A broad, flat tryptophan sits in a loop at the center of this site, and side chains from two binder helices gather around it. The target is a pyridoxamine 5'-phosphate oxidase family protein from Actinomycetes, possibly one domain of it, and the binder is a 90-residue minibinder. Everything below, poses and outcomes alike, is the output of a structure prediction model; nothing has been tested at the bench.

Target sequence: MEPIPEHPVLFGQPVPQGELLPWSWARERLDRARDFWIATTRPDGSPHTRPVWGVWLDGGFWFSTGSSAARNLAGNPEISVHPAAADEVVVVEGAASVDVSAEAVAAYNAKYSWTFEPDGDGVRDGDGTVGAAFLVRPRVVFGWDADLRAPTRWPFFVA

Starting binder sequence: GVKEELEELLEELKKKAPIVVKIAEKQKDDEIGWQAKMLAGHIKVFLKKVEKSKDTDDEEKIKKFIEQAKEILRLIEDLQIWDKLLSAAN

Modelled complex:
């Protein structure tokens, strides 16, 4: 079920009425983007941001990592994700959990011409390297078009 | 033709593969280094796969190799940009 767009809340109040972006606008940008920035929380509470490759699915954003990002997520699953494009903004806020599915692996392989196979709770590449697999389930997504005319939020129901 | 195009892309990949390995070593434990490590392995596997099929006349198979080689080259460009940005931030 598609999330219903809402006006952002500013200082505890809805902003004045304006045009809202449909979820399809955000979905298209999440589908189209090849590079994403993730923000995770280090053990000391400081933020850490890095680009990743990943795929948007109906259940959220999926990616694999064996870096310090995986350790950050183990300590604090809260994460933000946004496409690298600067002029049209889509920011996903939610929580990451270890998740691997045939759907996610297939989508990632198709998108990047990649060779992941499921391997326990993670994925293995054709060279035998193993990484953890994460699904970011959105709590809310925010978006702005290039002209900043239609700031929009899309709240999600957490399972 | 398509065979010549593939050979040019393979030469470029072979030339750039050491760059990916250097990023993986330089950025060890960072997300950028992790992705470089994965791509370095992916390039190795891809090149072996193409070598096994080097004498093929199957034009559709050659076109699929071309598409994959182009995608790998795009991912290498991403890593180089990211490595530059990370190095400037440190």

That tryptophan is the target's W53. In the starting design, the binder's Q35 and L39 on helix 2 and L75, D78, L79 and W82 on helix 3 all rest against it. Around it lie two target arginines, R34 and R50, an acidic residue, D35, and a second tryptophan, W114. The binder's W34 reaches away to a patch of small and polar target residues around T65 and G66. Each mutant below is compared with the working design of the moment, which at first is this starting sequence.

## Mutant 1: E71→D and D78→Q

Together, E71→D and D78→Q seem to diminish the predicted affinity. Both sit on helix 3. E71 forms a salt bridge with the target's R34 and touches Y112 and S113; D78 hydrogen-bonds to W53 despite the nearby like charge of D35. Neither replacement keeps a steady contact. Aspartate is shorter than glutamate, which may explain the lost salt bridge. The working design is unchanged.

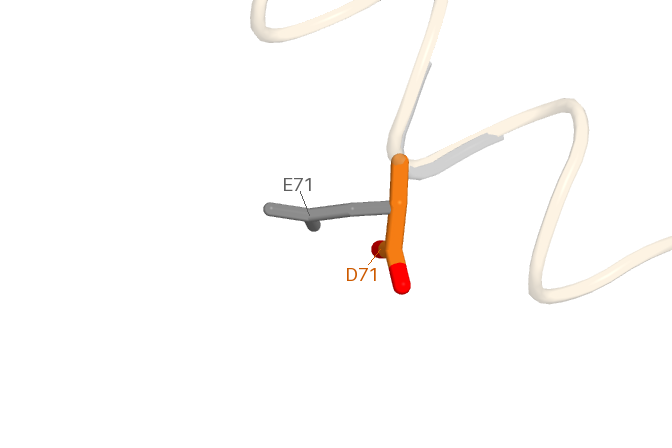
Close-up of E71→D, with the old side chain gray and the new one orange on the old binder laid onto the new pose; no target residue, which would be blue, is close enough to be drawn. Only one of the repeated predictions is pictured each time, with dashes for its possible hydrogen bonds; the description keeps to bonds found in a majority of the models.

## Mutant 2: D29→F and Q35→L

Consider D29→F with Q35→L, a pair that tends to worsen predicted binding. Loop residue 29 has no steady target contact before or after. On helix 2, Q35 hydrogen-bonds to the backbone of the target's P51 and W53. L35 still packs there, touching P51, V52 and W53, but a leucine side chain cannot hydrogen-bond, a likely part of the cost. The swaps are dropped.

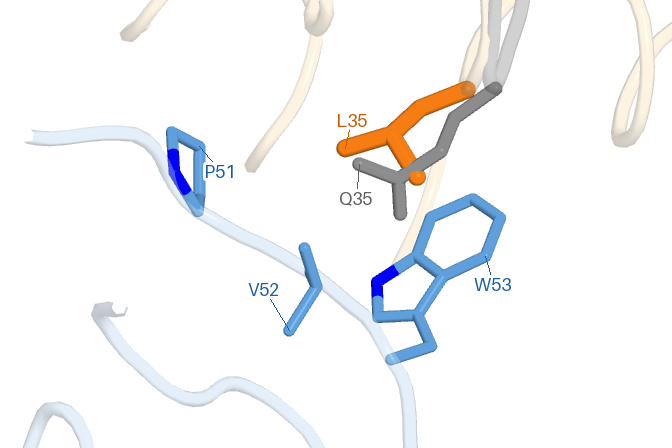
Close-up of Q35→L beside the target's P51, V52 and W53.

## Mutant 3: E31→A and E71→D

With E31→A and E71→D, the overall complex seems more loosely bound in the model. E31, in the loop before helix 2, hydrogen-bonds to the target's T65 and S67 and lies against R50 and V52. A31 keeps only a hydrogen bond from its own backbone to S68. On helix 3, D71 makes just marginal contact with R34 and S113. Both swaps shorten an acidic side chain or remove it, so lost polar contacts are a plausible cause. The working design stands.

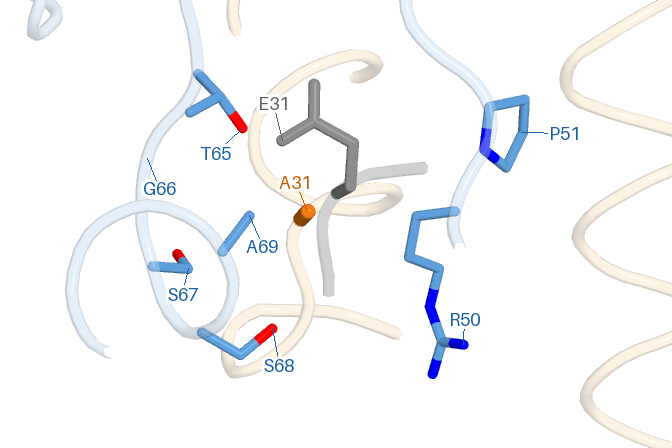
Close-up of E31→A near the target's R50, T65, S67 and S68.

## Mutant 4: K37→H and H42→S

Together, K37→H and H42→S seem to diminish the predicted affinity. Both positions are on helix 2. H37 gains a hydrogen bond to the target's T129, where K37 had only a slight contact. H42 starts out bonded to the backbone of S113 and packed on W114 and T115; S42 keeps only W114. Serine's smaller size probably accounts for that lost reach, and the gain at 37 does not make up the difference. Neither swap is kept.

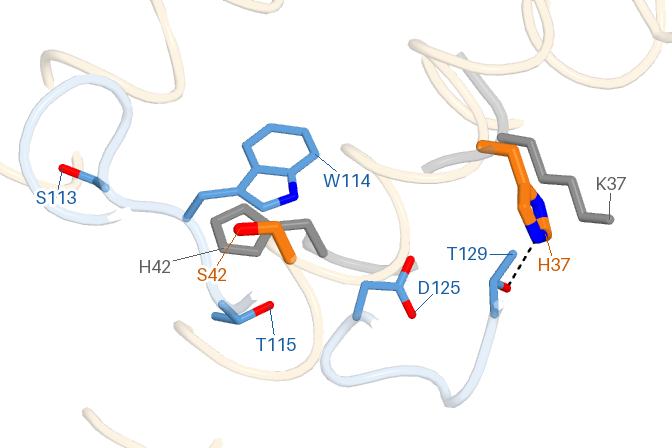
Close-up of H42→S and K37→H near the target's S113, W114, T115, D125 and T129.

## Mutant 5: H42→M and D78→Y

Consider H42→M with D78→Y, a pair that tends to worsen predicted binding by a wide margin. The model no longer places the complex with confidence, so there are no new contacts to read. What is at stake is H42's hydrogen bond to the S113 backbone and D78's to W53. Methionine cannot replace the first, but the pair cannot show which swap does the damage. The working design is unchanged.

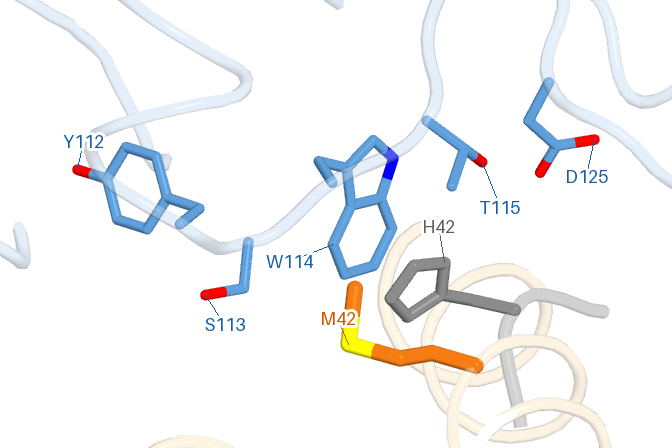
Close-up of H42→M near the target's Y112, S113, W114, T115 and D125.

## Mutant 6: D30→E and L75→I

With D30→E and L75→I, the overall complex seems much more loosely bound in the model. E30, in the loop, keeps the salt bridge to the target's R50 but no longer packs on it. On helix 3, L75 touches W53, Y112 and W114, while I75 retains only W53. Lost apolar contact may contribute, though the contacts alone hardly explain so large a drop. Both swaps are dropped.

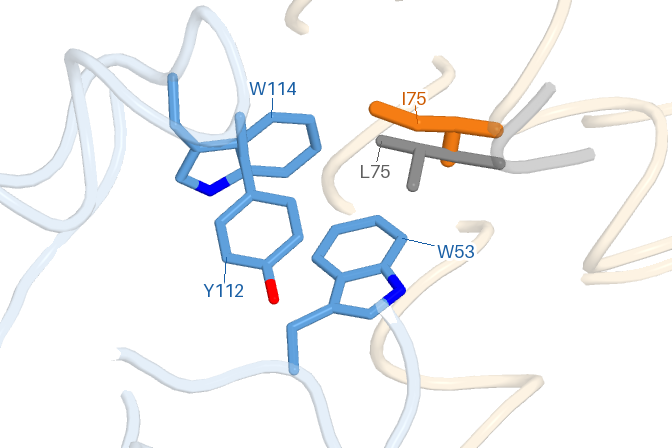
Close-up of L75→I near the target's W53, Y112 and W114.

## Mutant 7: L39→G and L86→H

Together, L39→G and L86→H seem to diminish the predicted affinity. L39, on helix 2, sits between the target's two tryptophans, W53 and W114. Glycine has no side chain to fill that space and only grazes W114, which is the likely weakness. Residue 86, on helix 3, has a marginal contact with R50 both before and after. The working design stands.

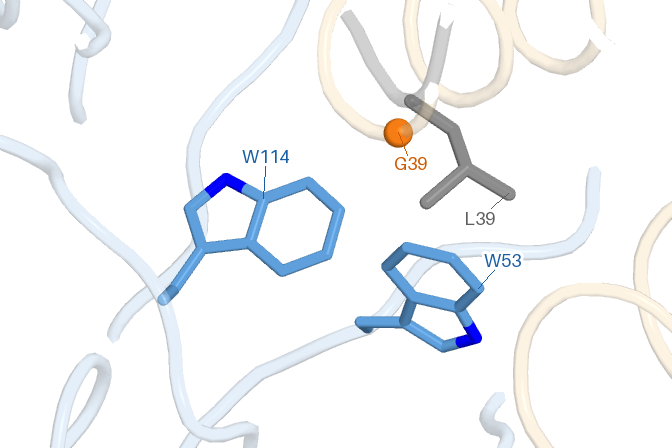
Close-up of L39→G near the target's W53 and W114.

## Mutant 8: Q35→V and L39→I

Consider Q35→V with L39→I, a pair that tends to worsen predicted binding. Both are on helix 2. I39 still packs on the target's W53 and W114, as L39 does. V35 rests on W53 but loses the hydrogen bonds Q35 makes to the backbone of P51 and W53. As with leucine at 35, an apolar side chain seems unable to repay that polar loss. Neither swap is kept.

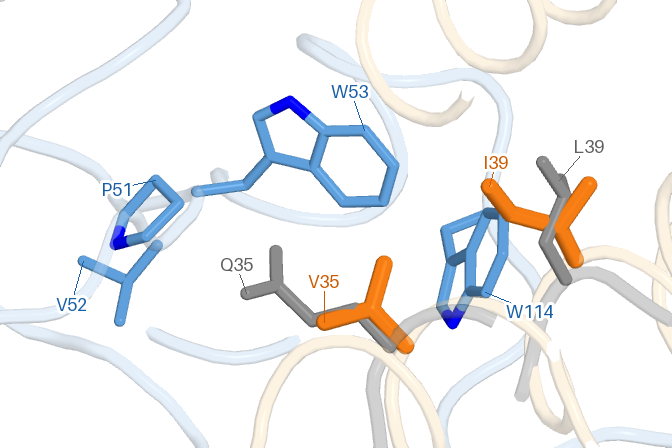
Close-up of Q35→V and L39→I near the target's P51, V52, W53 and W114.

## Mutant 9: K37→L and L79→E

With K37→L and L79→E, the overall complex seems much more loosely bound in the model, which finds no reliable pose. K37, on helix 2, makes little contact with the target's T129. L79, on helix 3, packs on W53, and putting a charge against that aromatic surface is a plausible problem. The two swaps are not separated, however. The working design is unchanged.

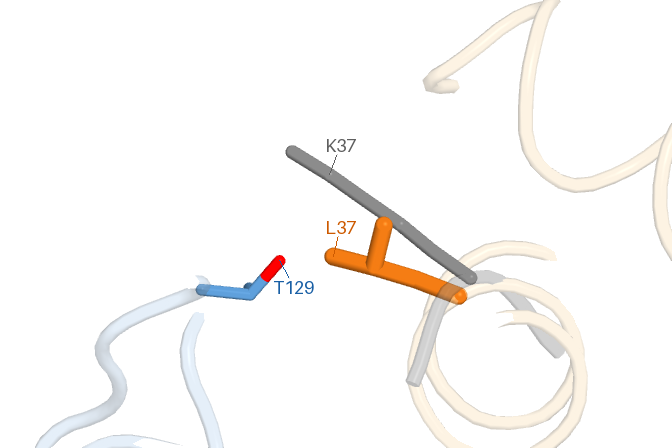
Close-up of K37→L near the target's T129, with the mutant laid onto the earlier design's pose.

## Mutant 10: D30→E and L39→W

Together, D30→E and L39→W seem to diminish the predicted affinity severely, and the placement is too uncertain to interpret. D30 pairs with the target's R50 from the loop; L39 packs on W53 and W114 from helix 2. Tryptophan is much bulkier than leucine and may not fit between them, although D30→E could share the blame. Both swaps are dropped.

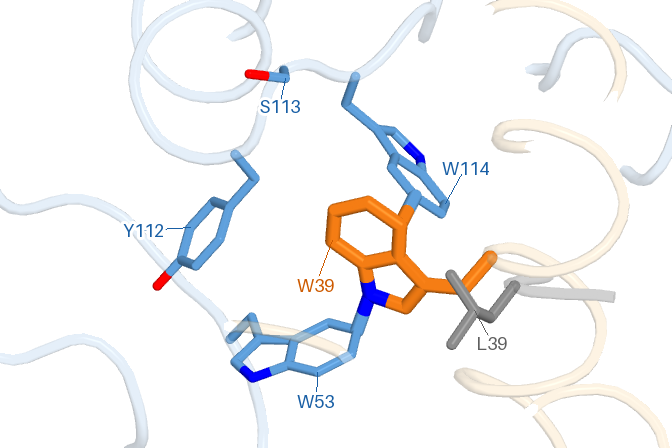
Close-up of L39→W near the target's W53, Y112, S113 and W114.

## Mutant 11: E71→Y and W82→P

Consider E71→Y with W82→P, a pair that tends to worsen predicted binding by a wide margin. No trustworthy pose emerges. Both positions are on helix 3, where E71 pairs with the target's R34 and W82 covers D35, P51 and W53. Proline generally disrupts helices and is far smaller than tryptophan, so W82→P is a reasonable suspect, though not an isolated one. The working design stands.

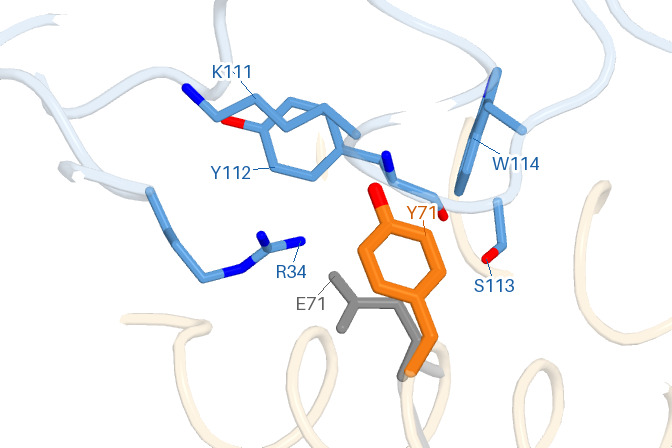
Close-up of E71→Y near the target's R34, K111, Y112, S113 and W114, with the mutant laid onto the earlier design's pose.

## Mutant 12: W34→Y and D78→S

With W34→Y and D78→S, the overall complex seems more tightly bound in the model. On helix 2, Y34 still packs on the target's T65, G66 and G131, and adds contact and a hydrogen bond with S64. On helix 3, S78 gives up W53 but hydrogen-bonds to D35, which the old aspartate faced as a like charge. Relief of that repulsion may help, alongside tyrosine's added polarity. Both swaps enter the working design.

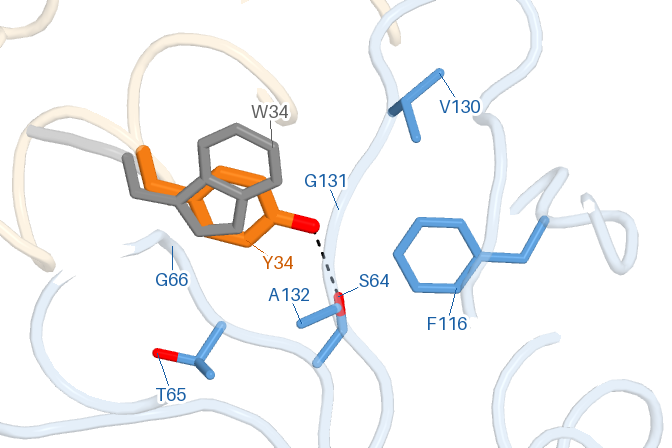
Close-up of W34→Y near the target's S64, T65, G66, F116, V130 and G131.

## Mutant 13: Q35→E and V45→I

Together, Q35→E and V45→I seem to enhance the predicted affinity. Before the change, Q35 on helix 2 only packs on the target's W53. E35 keeps that contact and adds a salt bridge with R50, an attraction of opposite charges that probably helps. Further along the helix, I45 packs on G126 and D127 just as V45 does. Both swaps are carried forward.

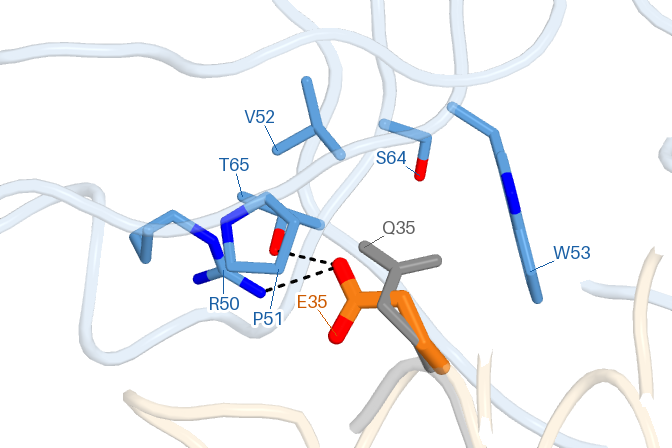
Close-up of Q35→E near the target's R50, P51, V52, W53, S64 and T65.

## Mutant 14: E31→D and D83→N

Consider E31→D with D83→N, a pair that tends to leave predicted binding alone. In the working design, loop residue 31 hydrogen-bonds to the target's R50 through its backbone, and D31 does the same, so a shorter acid is plausibly tolerated. Residue 83, on helix 3, has no steady target contact in either version. The working design keeps E31 and D83.

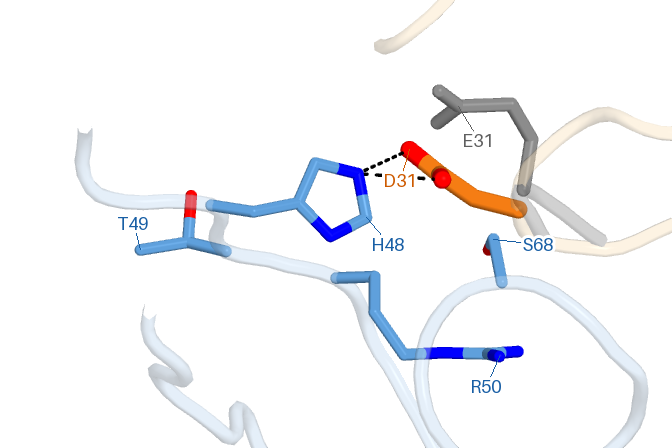
Close-up of E31→D near the target's H48, T49, R50 and S68.

## Mutant 15: E71→T and L75→N

With E71→T and L75→N, the overall complex seems more tightly bound in the model. Both lie on helix 3. T71 gives up the salt bridge with the target's R34 and packs on Y112 and S113. N75 hydrogen-bonds to R34 and to the Y112 backbone while still resting on W53, though it leaves W114. Asparagine's polar side chain may offset the lost salt bridge; the pair does not divide the credit. Both swaps join the working design.

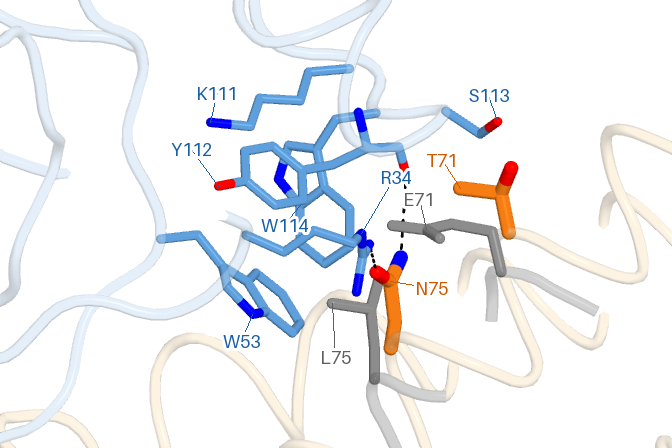
Close-up of L75→N and E71→T near the target's R34, W53, K111, Y112, S113 and W114.

## Mutant 16: Y34→K and E35→T

Together, Y34→K and E35→T seem to diminish the predicted affinity, and the binder shifts in its pose. On helix 2, Y34 bonds to the target's S64 and packs around T65, G66 and T129; K34 holds nothing steadily. T35 packs on W53 and W114 but, being uncharged, cannot keep E35's salt bridge with R50. Losing both anchors is a likely reason. The working design is unchanged.

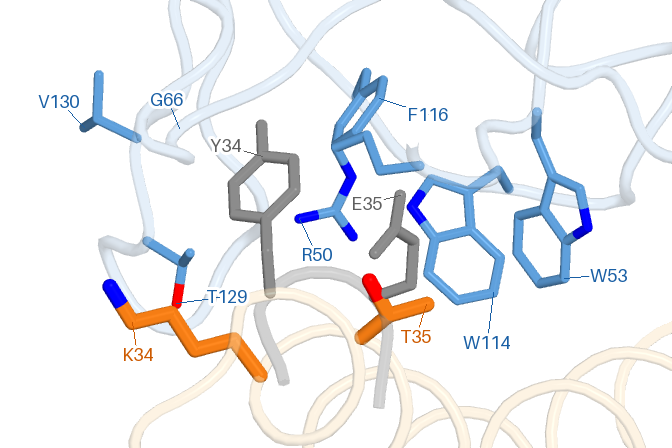
Close-up of Y34→K and E35→T near the target's R50, W53, G66, W114, F116, T129 and V130.

## Mutant 17: S78→K and W82→N

Consider S78→K with W82→N, a pair that tends to worsen predicted binding by a wide margin, leaving no dependable pose. On helix 3, S78 hydrogen-bonds to the target's D35 and touches W53, while W82 spreads over D35, P51, V52 and W53. Asparagine is too small to cover that area, a plausible reason, though lysine's part remains unknown. Neither swap is kept.

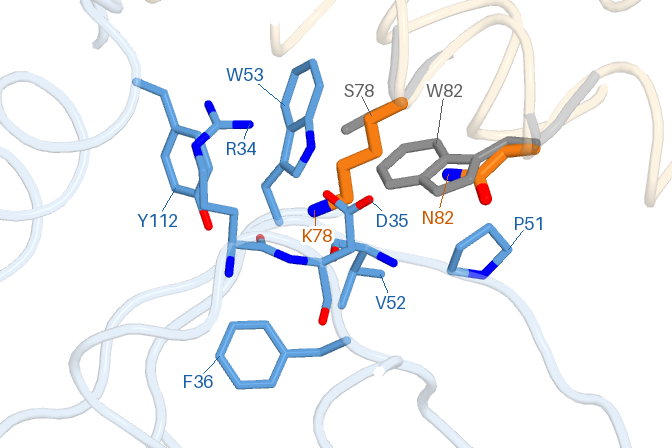
Close-up of W82→N and S78→K near the target's D35, P51, V52 and W53, with the mutant laid onto the earlier design's pose.

## Mutant 18: H42→R and R74→Q

With H42→R and R74→Q, the overall complex seems just as tightly bound in the model. On helix 2, H42 bonds to the target's T115 and D125 and packs on W114; R42 keeps W114 and bonds to S113 instead. On helix 3, Q74 still packs on R34 without the like charge of R74. One set of polar contacts seems to stand in for another. The working design keeps H42 and R74.

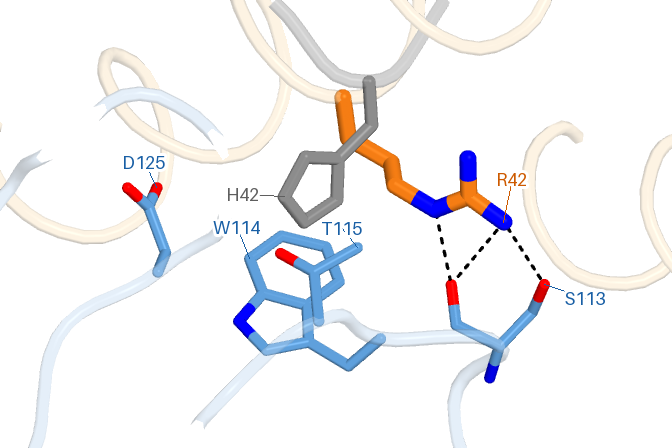
Close-up of H42→R near the target's S113, W114, T115 and D125.

## The final design

The best design overall is the one carrying W34→Y, Q35→E, V45→I, E71→T, L75→N and D78→S. It is predicted to bind far better than the starting sequence, with a confidently modelled interface.

Final binder sequence: GVKEELEELLEELKKKAPIVVKIAEKQKDDEIGYEAKMLAGHIKIFLKKVEKSKDTDDEEKIKKFIEQAKTILRNIESLQIWDKLLSAAN

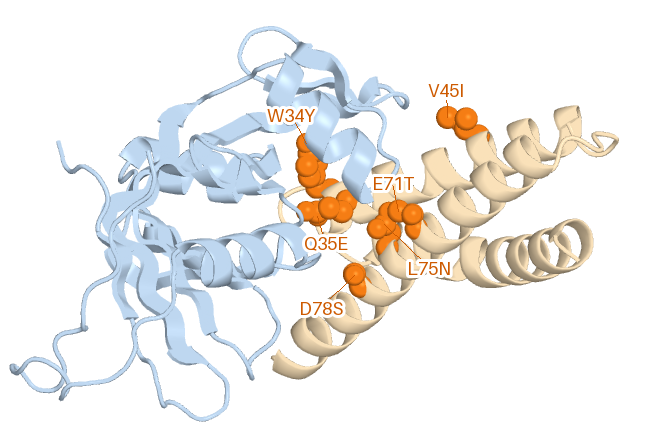
The whole final complex, with the target in pale blue, the binder in pale orange and the side chains that differ from the start as orange spheres.

## What this target wants from a binder

The predictions favor a binder that covers W53 and satisfies the polar groups around it. W82 appears to be the broadest cover: both replacements, proline and asparagine, coincide with a collapse in confidence, though each had a partner swap. L39 suits the space by the target's tryptophans; glycine, isoleucine and tryptophan all appear in weaker mutants. L79 is best left apolar, on the thinner evidence of one paired swap.

Position 35 gives the most consistent lesson. Glutamate, which can pair with R50 while touching W53, appears in the improved design, whereas leucine, valine and threonine all appear in weaker ones. At 34, the predictions favor tyrosine, an aromatic with a polar end, over lysine.

Facing R34 and D35, helix 3 seems to favor modest polar side chains: threonine at 71, asparagine at 75 and serine at 78. Neutrality alone is no guarantee at 78, since glutamine appears in a weaker mutant. At 42, histidine and arginine look interchangeable, while serine and methionine coincide with losses.

What to avoid, then, is an apolar residue at 35, a small one at 82, and a charge against W53 at 79. Because every mutant carries two swaps, these are preferences to test one at a time, not settled rules.